# An antibody Fv against ferrous iron transport protein A

The binder covers a mixed surface on ferrous iron transport protein A from Bacillota: nonpolar residues near both chain ends, neighboring loops, and a short helix bearing basic side chains.

Target sequence: MPLPIAPAGEELTVKKVLLDDKNKRHFENLGITIGSKITVVSQVGGNVILKVREGRLALDRTQAMKILV

Starting Fv: VH: QVQLVQSGAEVKKPGASVKVSCKAFGYTTDDAFMHWVRQAPGQGLEWVGWIIMPFPFTRYAQKFQGRVTMTRDTSISTAYMELSRLRSDDTAVYYCARLVVLDNGPELSWGQGTMVTVSS VL: DIQMTQSPSSVSASVGDRVTIACQASQYINKYLNWYQQRPGKAPQLLIYKASTLDSGVPSRFSGSGSGTDFTLTINSLQPEDFATYYCQQDDNTIWTFGGGTKLEIK

Structure prediction before any mutation:
């Protein structure tokens, strides 16, 4: 499922990152690759706050739609 | 540059099912959402749902939940929308719309539409 | 579910007029509001995304504004090819919701 519709508070495994060939290392640099464990902390107005490893990051709607869990 | 070609018009009786196809050409990525939108004669646009082409994840408008099934065959770059238990108010043009989500804005292409007529 | 209320439902105008179309969401959708143009017998076409960003190739006489719940499409100096139906569409919660449409007719 695309990340914006994933349940909050559950540990999820990234199944696919939909392309942006121009930014193909963008999510990898954030620690988001196929097999990564991520948890949705909260969502407000399409912005998604994630726990990735020991850190938190925010994705806007466009970025979050690219992540399939 | 992306072109979407939909299957031809359908005439159906109430209670039947219809399956509309949408084939993509000229794309450079399979990483797309295929949306379906319908429009009854003289009426506005109504979203039916989407399917993700690389993974068959789906989401349907609540109105269609339980009557619509979206599928795809990535080997032929084709998405399908099947609507069951047809009734006269399902008469509409059904469009597919292919969305690629990019940082610099959406890439959105539309099929030509498929007229589905439901009449006794 | 998010509802989109679009007004007016129709407007008659002359070439050269300025036309404004309003769209209101039933809840906060940030800037995730798109505008479409549909000419008779054609599929819809994207005009504006993220409330105010023109899609490639869209003439500068089109503009969009707003955020949150209240949005506006403005057409300055109306041209003959602008007579069509216009739809707003929310794109905030991974589903699409269209407004009821505004038919723009020539006087």
């Amino acid at each position: 499922m695309p990340l914006p519709i994933a349940p909050a508070g559950e540990e999820l495994t990234v199944k696919k990152v939909l392309l942006d060939d121009k930014n193909k290392r963008h999510f990898e640099n954030l620690g988001i690759t196929i097999g990564s464990k991520i948890t949705v902390v909260s969502q407000v107005g399409g912005n998604v706050i994630l726990k990735v490893r020991e850190g938190r990051l925010a994705l806007d709607r466009t970025q979050a739609m690219k992540i399939l869990v | 540059q992306v072109q979407l070609v939909q299957s031809g018009a359908e005439v159906k009786k109430p209670g039947a099912s219809v399956k509309v196809s949408c084939k993509a050409f000229g794309y450079t990525t399979d990483d797309a959402f295929m949306h379906w939108v319908r429009q009854a004669p003289g009426q506005g646009l109504e979203w039916v749902g989407w399917i993700i082409m690389p993974f068959p994840f789906t989401r349907y408008a609540q109105k269609f939940q339980g009557r619509v099934t979206m599928t795809r065959d990535t080997s032929i770059s084709t998405a399908y929308m099947e609507l069951s238990r047809l009734r006269s108010d399902d008469t509409a043009v059904y469009y597919c719309a292919r969305l690629v989500v990019l940082d610099n804005g959406p890439e959105l292409s539309w099929g030509q539409g498929t007229m589905v007529t439901v009449s006794s | 579910d998010i509802q989109m209320t679009q007004s007016p439902s129709s407007v008659s105008a002359s070439v050269g007029d300025r036309v404004t179309i309003a769209c209101q969401a039933s809840q906060y959708i940030n800037k995730y509001l798109n505008w479409y143009q549909q000419r008779p017998g054609k599929a819809p076409q994207l005009l504006i995304y993220k409330a105010s960003t023109l899609d490639s190739g869209v003439p500068s006489r089109f503009s969009g504004s707003g955020s949150g719940t209240d949005f506006t499409l403005t057409i300055n100096s109306l041209q003959p090819e602008d007579f069509a139906t216009y739809y707003c569409q929310q794109d905030d919660n991974t589903i699409w919701t269209f407004g009821g449409g505004t038919k723009l007719e020539i006087k």

All structures and binding effects described here are computed predictions, not measurements. Numbering is sequential along each chain. Binder residues are labeled heavy or light, and unlabeled residues belong to the target. Each variant is built on the running best and compared with it.

## Light Asp92Val

The light Asp92Val variant is predicted to gain considerable affinity. In CDR-L3, aspartate rests against target Gly45 and hydrogen-bonds through its backbone to Arg61. Valine keeps only the Gly45 contact, but light Tyr28 and light Asn30 now engage that glycine too. Farther away, heavy Phe57 reaches Val69 and light Thr94 leaves Ile5. A nonpolar neighbor probably helps the light chain settle against the glycine's loop. This becomes the running best.

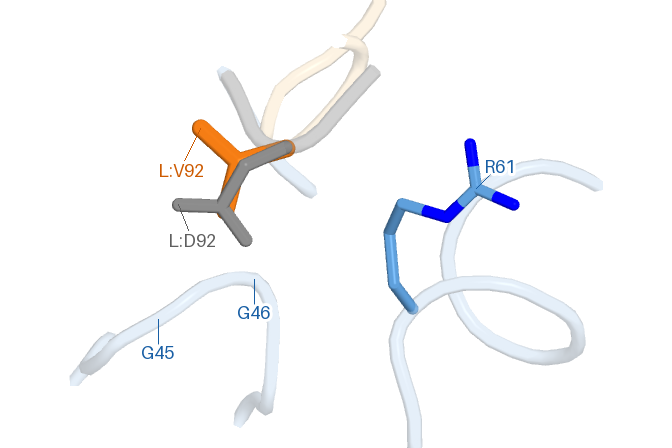
Light Asp92Val beside Gly45, Gly46 and Arg61, with the old side chain gray, the new one orange and target residues blue. Only one of the repeated predictions is pictured each time, with dashes for its possible hydrogen bonds; only those that persist from model to model count as bonds in the text.

## Heavy Asn104Asp

Predicted affinity with heavy Asn104Asp is improved. Neither residue at this CDR-H3 position makes lasting contact with the target. Elsewhere, light Lys50 gains a hydrogen bond to Thr62, and heavy Phe57 leaves Val69. Negative charge may suit the basic helix, though direct contacts do not explain the gain. The mutation is carried forward.

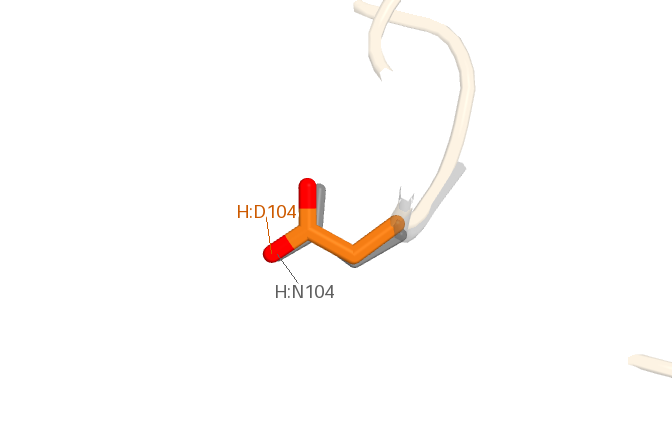
Heavy Asn104Asp, with no target residue near enough to draw.

## Heavy Val101Thr

With heavy Val101Thr, the binder is expected to grip far more loosely than the running best. This CDR-H3 valine nestles against Thr62, Met65 and Lys66. Threonine retains only Thr62, and heavy Trp50 loses Ile5. The two side chains have similar shapes, so the likely problem is a hydroxyl where a methyl group fits.

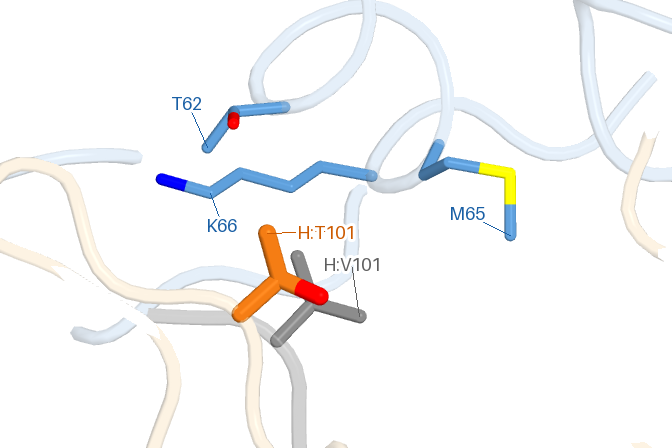
Heavy Val101Thr with target Thr62, Met65 and Lys66.

## Light Asn30Ser

Light Asn30Ser is predicted to be highly detrimental to binding. The CDR-L1 asparagine lies against Gly45 and hydrogen-bonds to its backbone. Serine only grazes Gly45 and Asn47, presumably being too short to make the same bond.

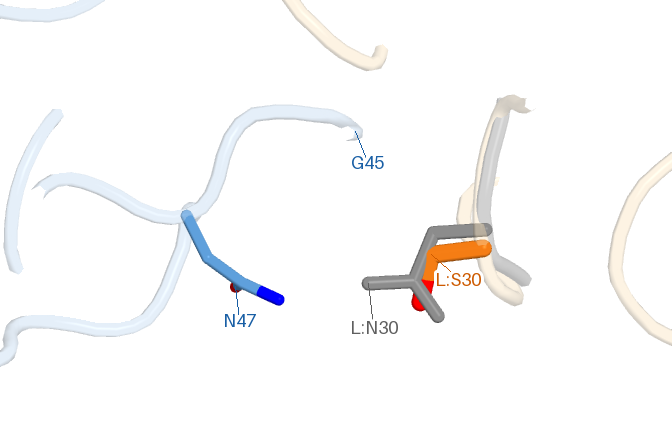
Light Asn30Ser with target Gly45 and Asn47.

## Light Asn30Asp

Taken on its own, light Asn30Asp appears to disfavor binding in the model. Aspartate trades the Gly45 contacts for a hydrogen bond to Asn47, and light Tyr32 also loses Gly45. Aspartate has asparagine's length but lacks its donor group. Together with serine, this suggests that the position needs both reach and a hydrogen-bond donor.

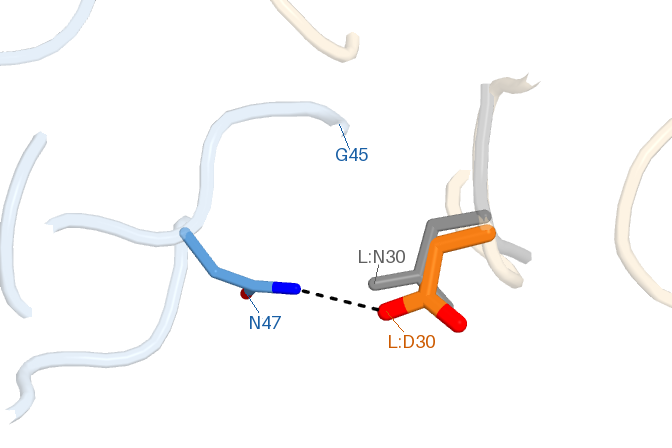
Light Asn30Asp with target Gly45 and Asn47.

## Heavy Asp103Ser

The heavy Asp103Ser variant loses predicted affinity. In CDR-H3, aspartate forms a salt bridge with Lys66 and a hydrogen bond to Asn23. Serine bonds to Asp20 and Asn23 but gives up the bridge. Hydrogen bonds from light Lys50 to Thr62 and from the light Asp91 backbone to Arg61 also disappear. The new neutral contacts apparently cannot repay these losses.

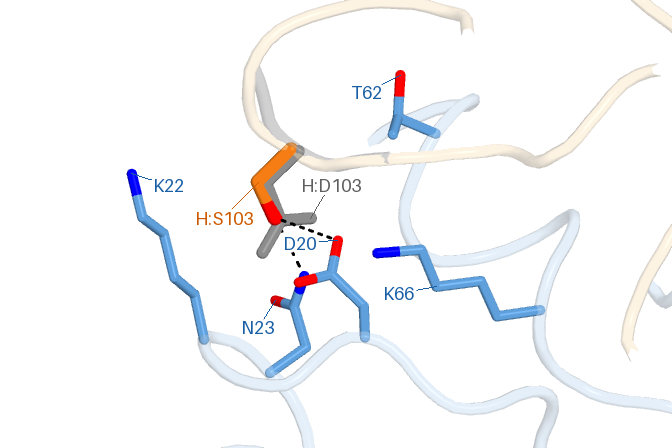
Heavy Asp103Ser with target Asp20, Asn23 and Lys66.

## Light Tyr28Leu

Computed affinity with light Tyr28Leu is compromised. The CDR-L1 tyrosine covers Val44 and Gly45, whereas leucine scarcely reaches Gly45. A broad, flat ring probably fits this surface better than a branched side chain.

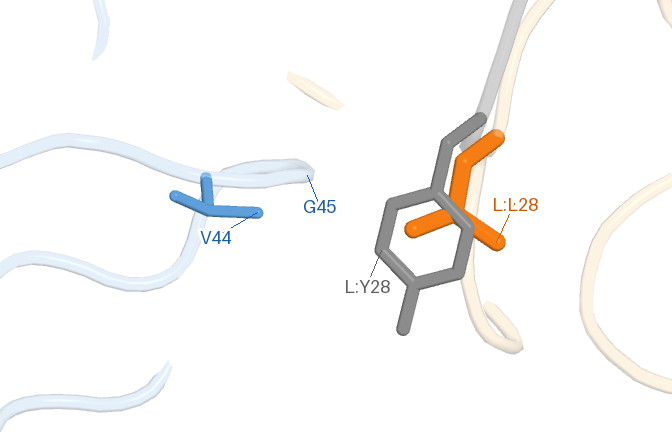
Light Tyr28Leu with target Val44 and Gly45.

## Heavy Thr29Asn + light Asp91Gly + light Val92Met

Once heavy Thr29Asn + light Asp91Gly + light Val92Met is made, the predicted grip is far looser. Beforehand, heavy Thr29 brushes Leu19, light Asp91 holds Arg61 by a salt bridge and a backbone hydrogen bond, and light Val92 meets Gly45. The variant cannot be placed reliably on the target. Losing the charge pair is a plausible cause, but no mutation is isolated.

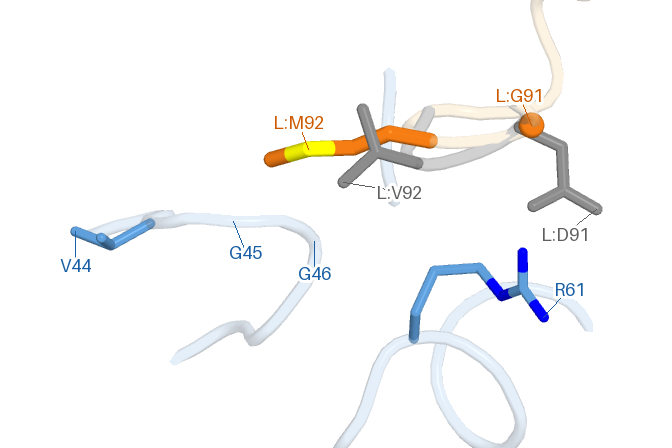
Light Val92Met and light Asp91Gly, overlaid on the earlier pose, with target Val44, Gly45, Gly46 and Arg61.

## Light Asn30Thr + light Lys50Ala + light Asp91Phe

Applied together, light Asn30Thr + light Lys50Ala + light Asp91Phe is predicted to be very harmful to binding. The original side chains make polar contacts with Gly45, Thr62 and Arg61, respectively. No dependable pose emerges for the replacements, so their contacts and individual shares of the damage are unknown.

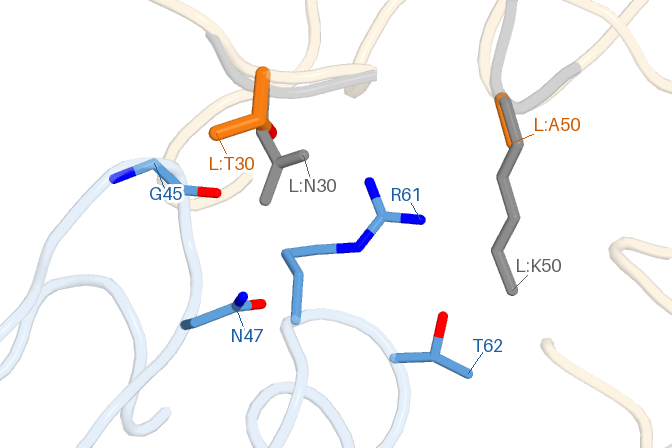
Light Asn30Thr and light Lys50Ala, overlaid on the earlier pose, with target Gly45, Asn47, Arg61 and Thr62.

## Heavy Pro54Gly

By itself, heavy Pro54Gly appears to strongly disfavor modeled binding. The CDR-H2 proline leans on Lys16, while the glycine variant's placement is uncertain. Glycine removes the ring and frees the backbone, which may be costly with the surrounding residues as they stand.

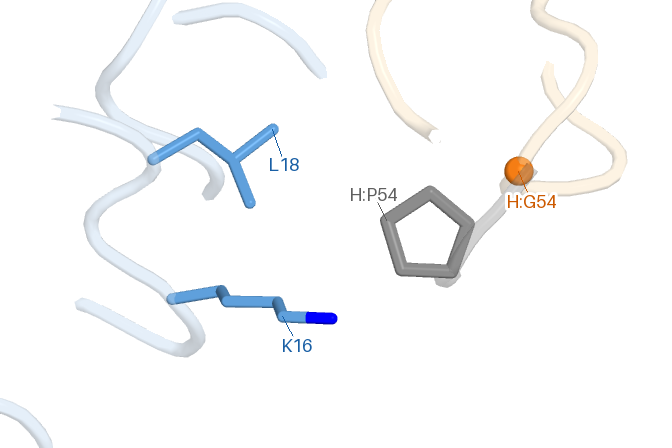
Heavy Pro54Gly with target Lys16 and Leu18.

## Light Lys50Ser

The light Lys50Ser variant is predicted to lose much of its affinity. Lysine reaches from CDR-L2 to hydrogen-bond with Thr62. Serine may be too small to fill this space, although there is no trustworthy pose against which to check that idea.

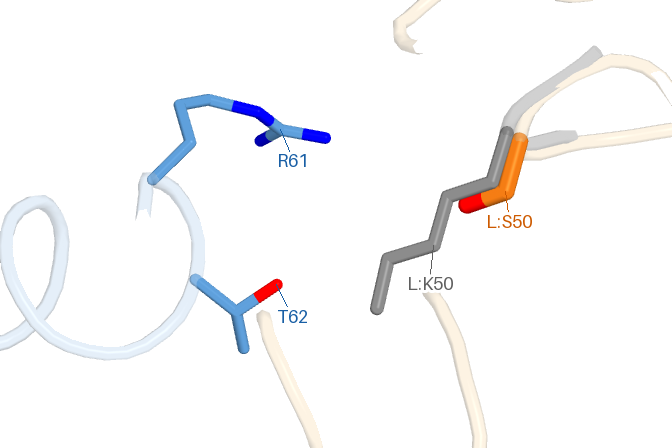
Light Lys50Ser with target Arg61 and Thr62.

## Heavy Asp31Tyr + heavy Leu102Val + light Asp91Lys

Expected affinity with heavy Asp31Tyr + heavy Leu102Val + light Asp91Lys is severely compromised. In the running best, heavy Asp31 pairs with Lys16, touches Leu18 and bonds to the Leu19 backbone. Heavy Leu102 skims Thr62 and Lys66, and light Asp91 pairs with Arg61. The new arrangement is unresolved. Removing both acids and putting a positive charge near Arg61 probably hurts, but the effects cannot be separated.

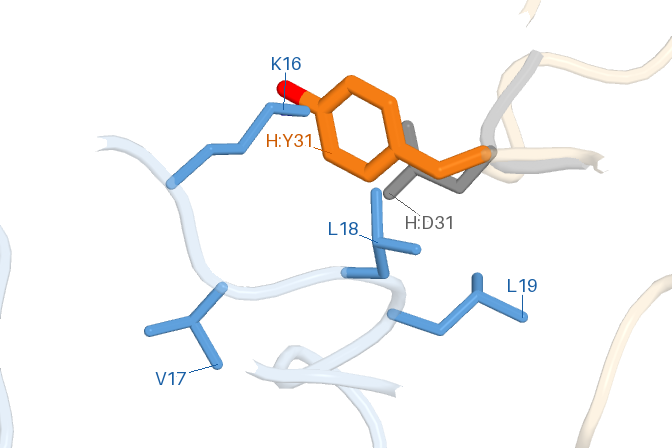
Heavy Asp31Tyr, overlaid on the earlier pose, with target Lys16, Val17, Leu18 and Leu19.

## Heavy Phe33Tyr + heavy Pro54Gly + heavy Thr58Ala

With heavy Phe33Tyr + heavy Pro54Gly + heavy Thr58Ala, the binder is predicted to grip more tightly. In CDR-H1, tyrosine keeps phenylalanine's contacts with Pro2 and Met65, adds Leu18, and hydrogen-bonds to the Met65 backbone. Heavy Gly54 replaces proline's packing against Lys16 with a backbone hydrogen bond. Heavy position 58 has no persistent contact before or after, and heavy Phe57 shifts from Leu68 to Pro2.

The same glycine is predicted to be harmful alone, so context matters. The tyrosine hydroxyl may supply an anchor that accommodates a more flexible loop, but no variant isolates it. All three mutations are carried forward.

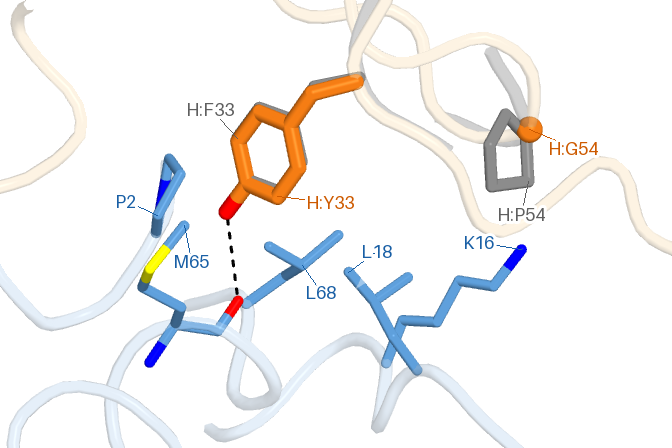
Heavy Phe33Tyr and heavy Pro54Gly with target Pro2, Lys16, Leu18, Met65 and Leu68.

## Heavy Phe57Tyr

Heavy Phe57Tyr is predicted to be about neutral for binding. The CDR-H2 ring keeps Met1, exchanges Pro2 for Leu68 and gains a hydrogen bond to the Val69 backbone. Light Asn93 picks up Pro4, while heavy Trp50 loses Ile5 and heavy Ile52 loses Pro2. Gains and losses seem to cancel, and phenylalanine stays.

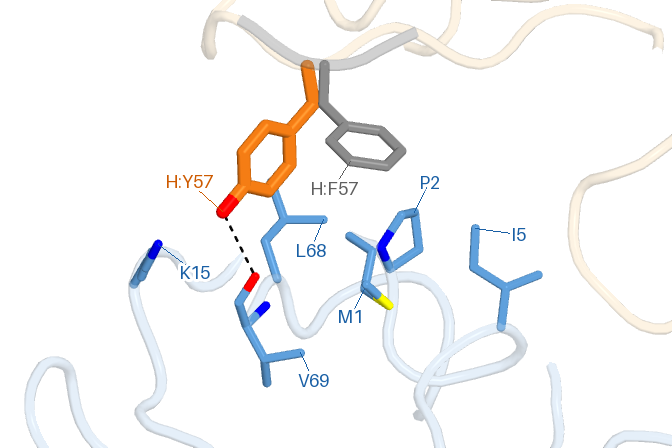
Heavy Phe57Tyr with target Met1, Pro2, Leu68 and Val69.

## Heavy Gly54Phe + heavy Phe57Asn + light Ile29Leu

Taken together, heavy Gly54Phe + heavy Phe57Asn + light Ile29Leu appears to weaken predicted binding greatly. Heavy Phe54 lies against Lys16 and Leu18 but lacks glycine's backbone bond. Heavy Asn57 bonds to the Met1 backbone in place of ring contacts with Met1 and Pro2. Light position 29 only grazes Gly45 either way. Suspicion falls on the heavy mutations, without singling out either.

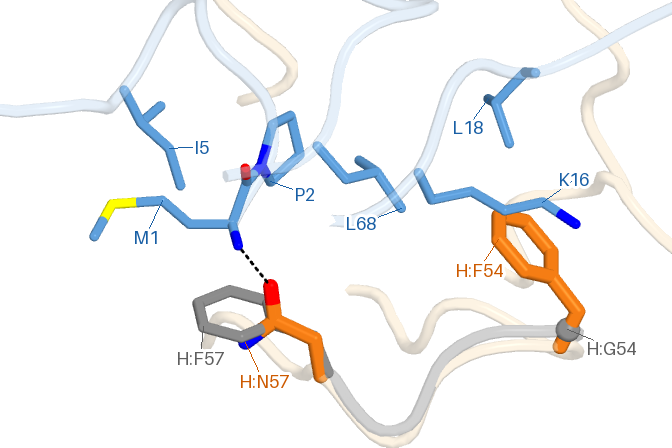
Heavy Phe57Asn and heavy Gly54Phe with target Met1, Pro2, Lys16 and Leu18.

## Light Lys50His

The light Lys50His variant roughly keeps its predicted affinity. Histidine loses the Thr62 hydrogen bond and only brushes Arg61 and Thr62. The salt bridge from light Asp91 to Arg61 also goes, as do contacts of light Tyr32 with Gly45 and heavy Ile52 with Pro2. These losses do not explain the tolerance, but the contrast with serine suggests that bulk matters more than the bond. Lysine stays.

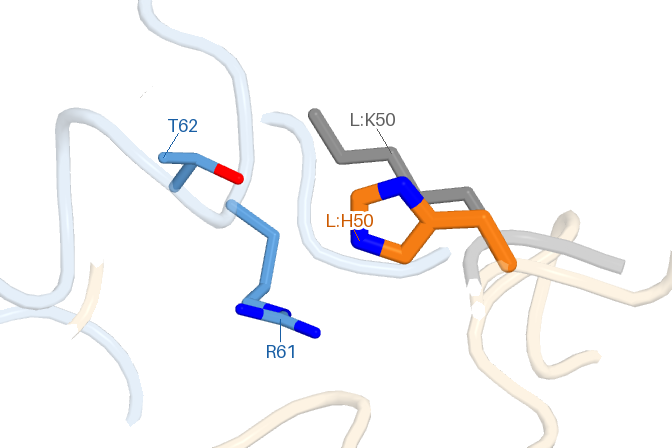
Light Lys50His with target Arg61 and Thr62.

## Light Thr94Leu

Modeled affinity with light Thr94Leu is essentially unaltered. In CDR-L3, leucine retains threonine's contacts with Pro2, Pro4 and Met65 and adds Ile5, while light Tyr28 loses Val44. The patch seems to accept a larger nonpolar group without rewarding it, and threonine stays.

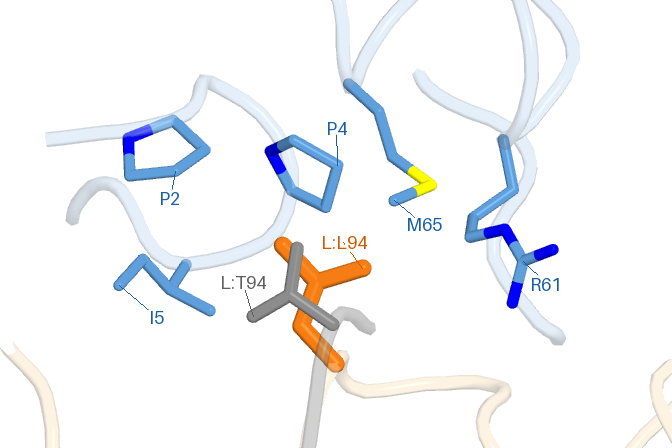
Light Thr94Leu with target Pro2, Pro4, Ile5 and Met65.

## What this target wants from a binder

The best design overall carries light Asp92Val + heavy Asn104Asp + heavy Phe33Tyr + heavy Pro54Gly + heavy Thr58Ala. It is predicted to bind far better than the start, with a confidently modeled interface.

Final Fv: VH: QVQLVQSGAEVKKPGASVKVSCKAFGYTTDDAYMHWVRQAPGQGLEWVGWIIMGFPFARYAQKFQGRVTMTRDTSISTAYMELSRLRSDDTAVYYCARLVVLDDGPELSWGQGTMVTVSS VL: DIQMTQSPSSVSASVGDRVTIACQASQYINKYLNWYQQRPGKAPQLLIYKASTLDSGVPSRFSGSGSGTDFTLTINSLQPEDFATYYCQQDVNTIWTFGGGTKLEIK

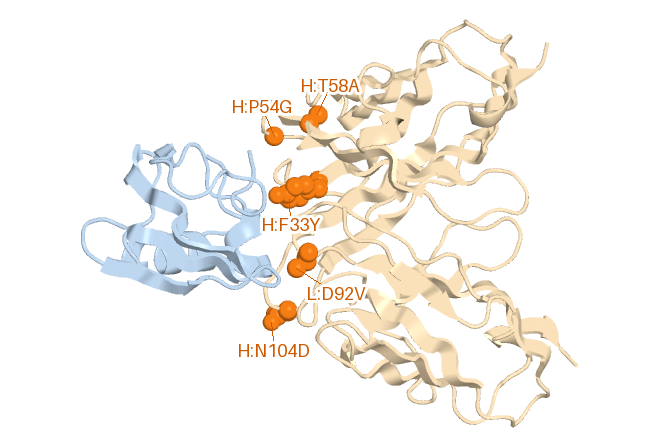
The whole final complex, with the target pale blue, the binder pale orange and side chains that differ from the start as orange spheres.

The predictions favor acids facing the target's basic residues: heavy Asp31 at Lys16, heavy Asp103 at Lys66 and light Asp91 at Arg61, with heavy Asp104 helping without direct contact. Around Gly45, they favor a ring at light 28, an amide at light 30 and valine over aspartate at light 92.

The nonpolar surface is covered by heavy Tyr33, heavy Trp50, heavy Ile52, heavy Phe55, heavy Val101 and either phenylalanine or tyrosine at heavy 57. Glycine at heavy 54 is favored only alongside its companion mutations.

The predictions argue against a polar group at heavy 101, a small residue at light 50, replacing the amide at light 30 and removing the interface acids. Extra contacts alone do not ensure better predicted binding.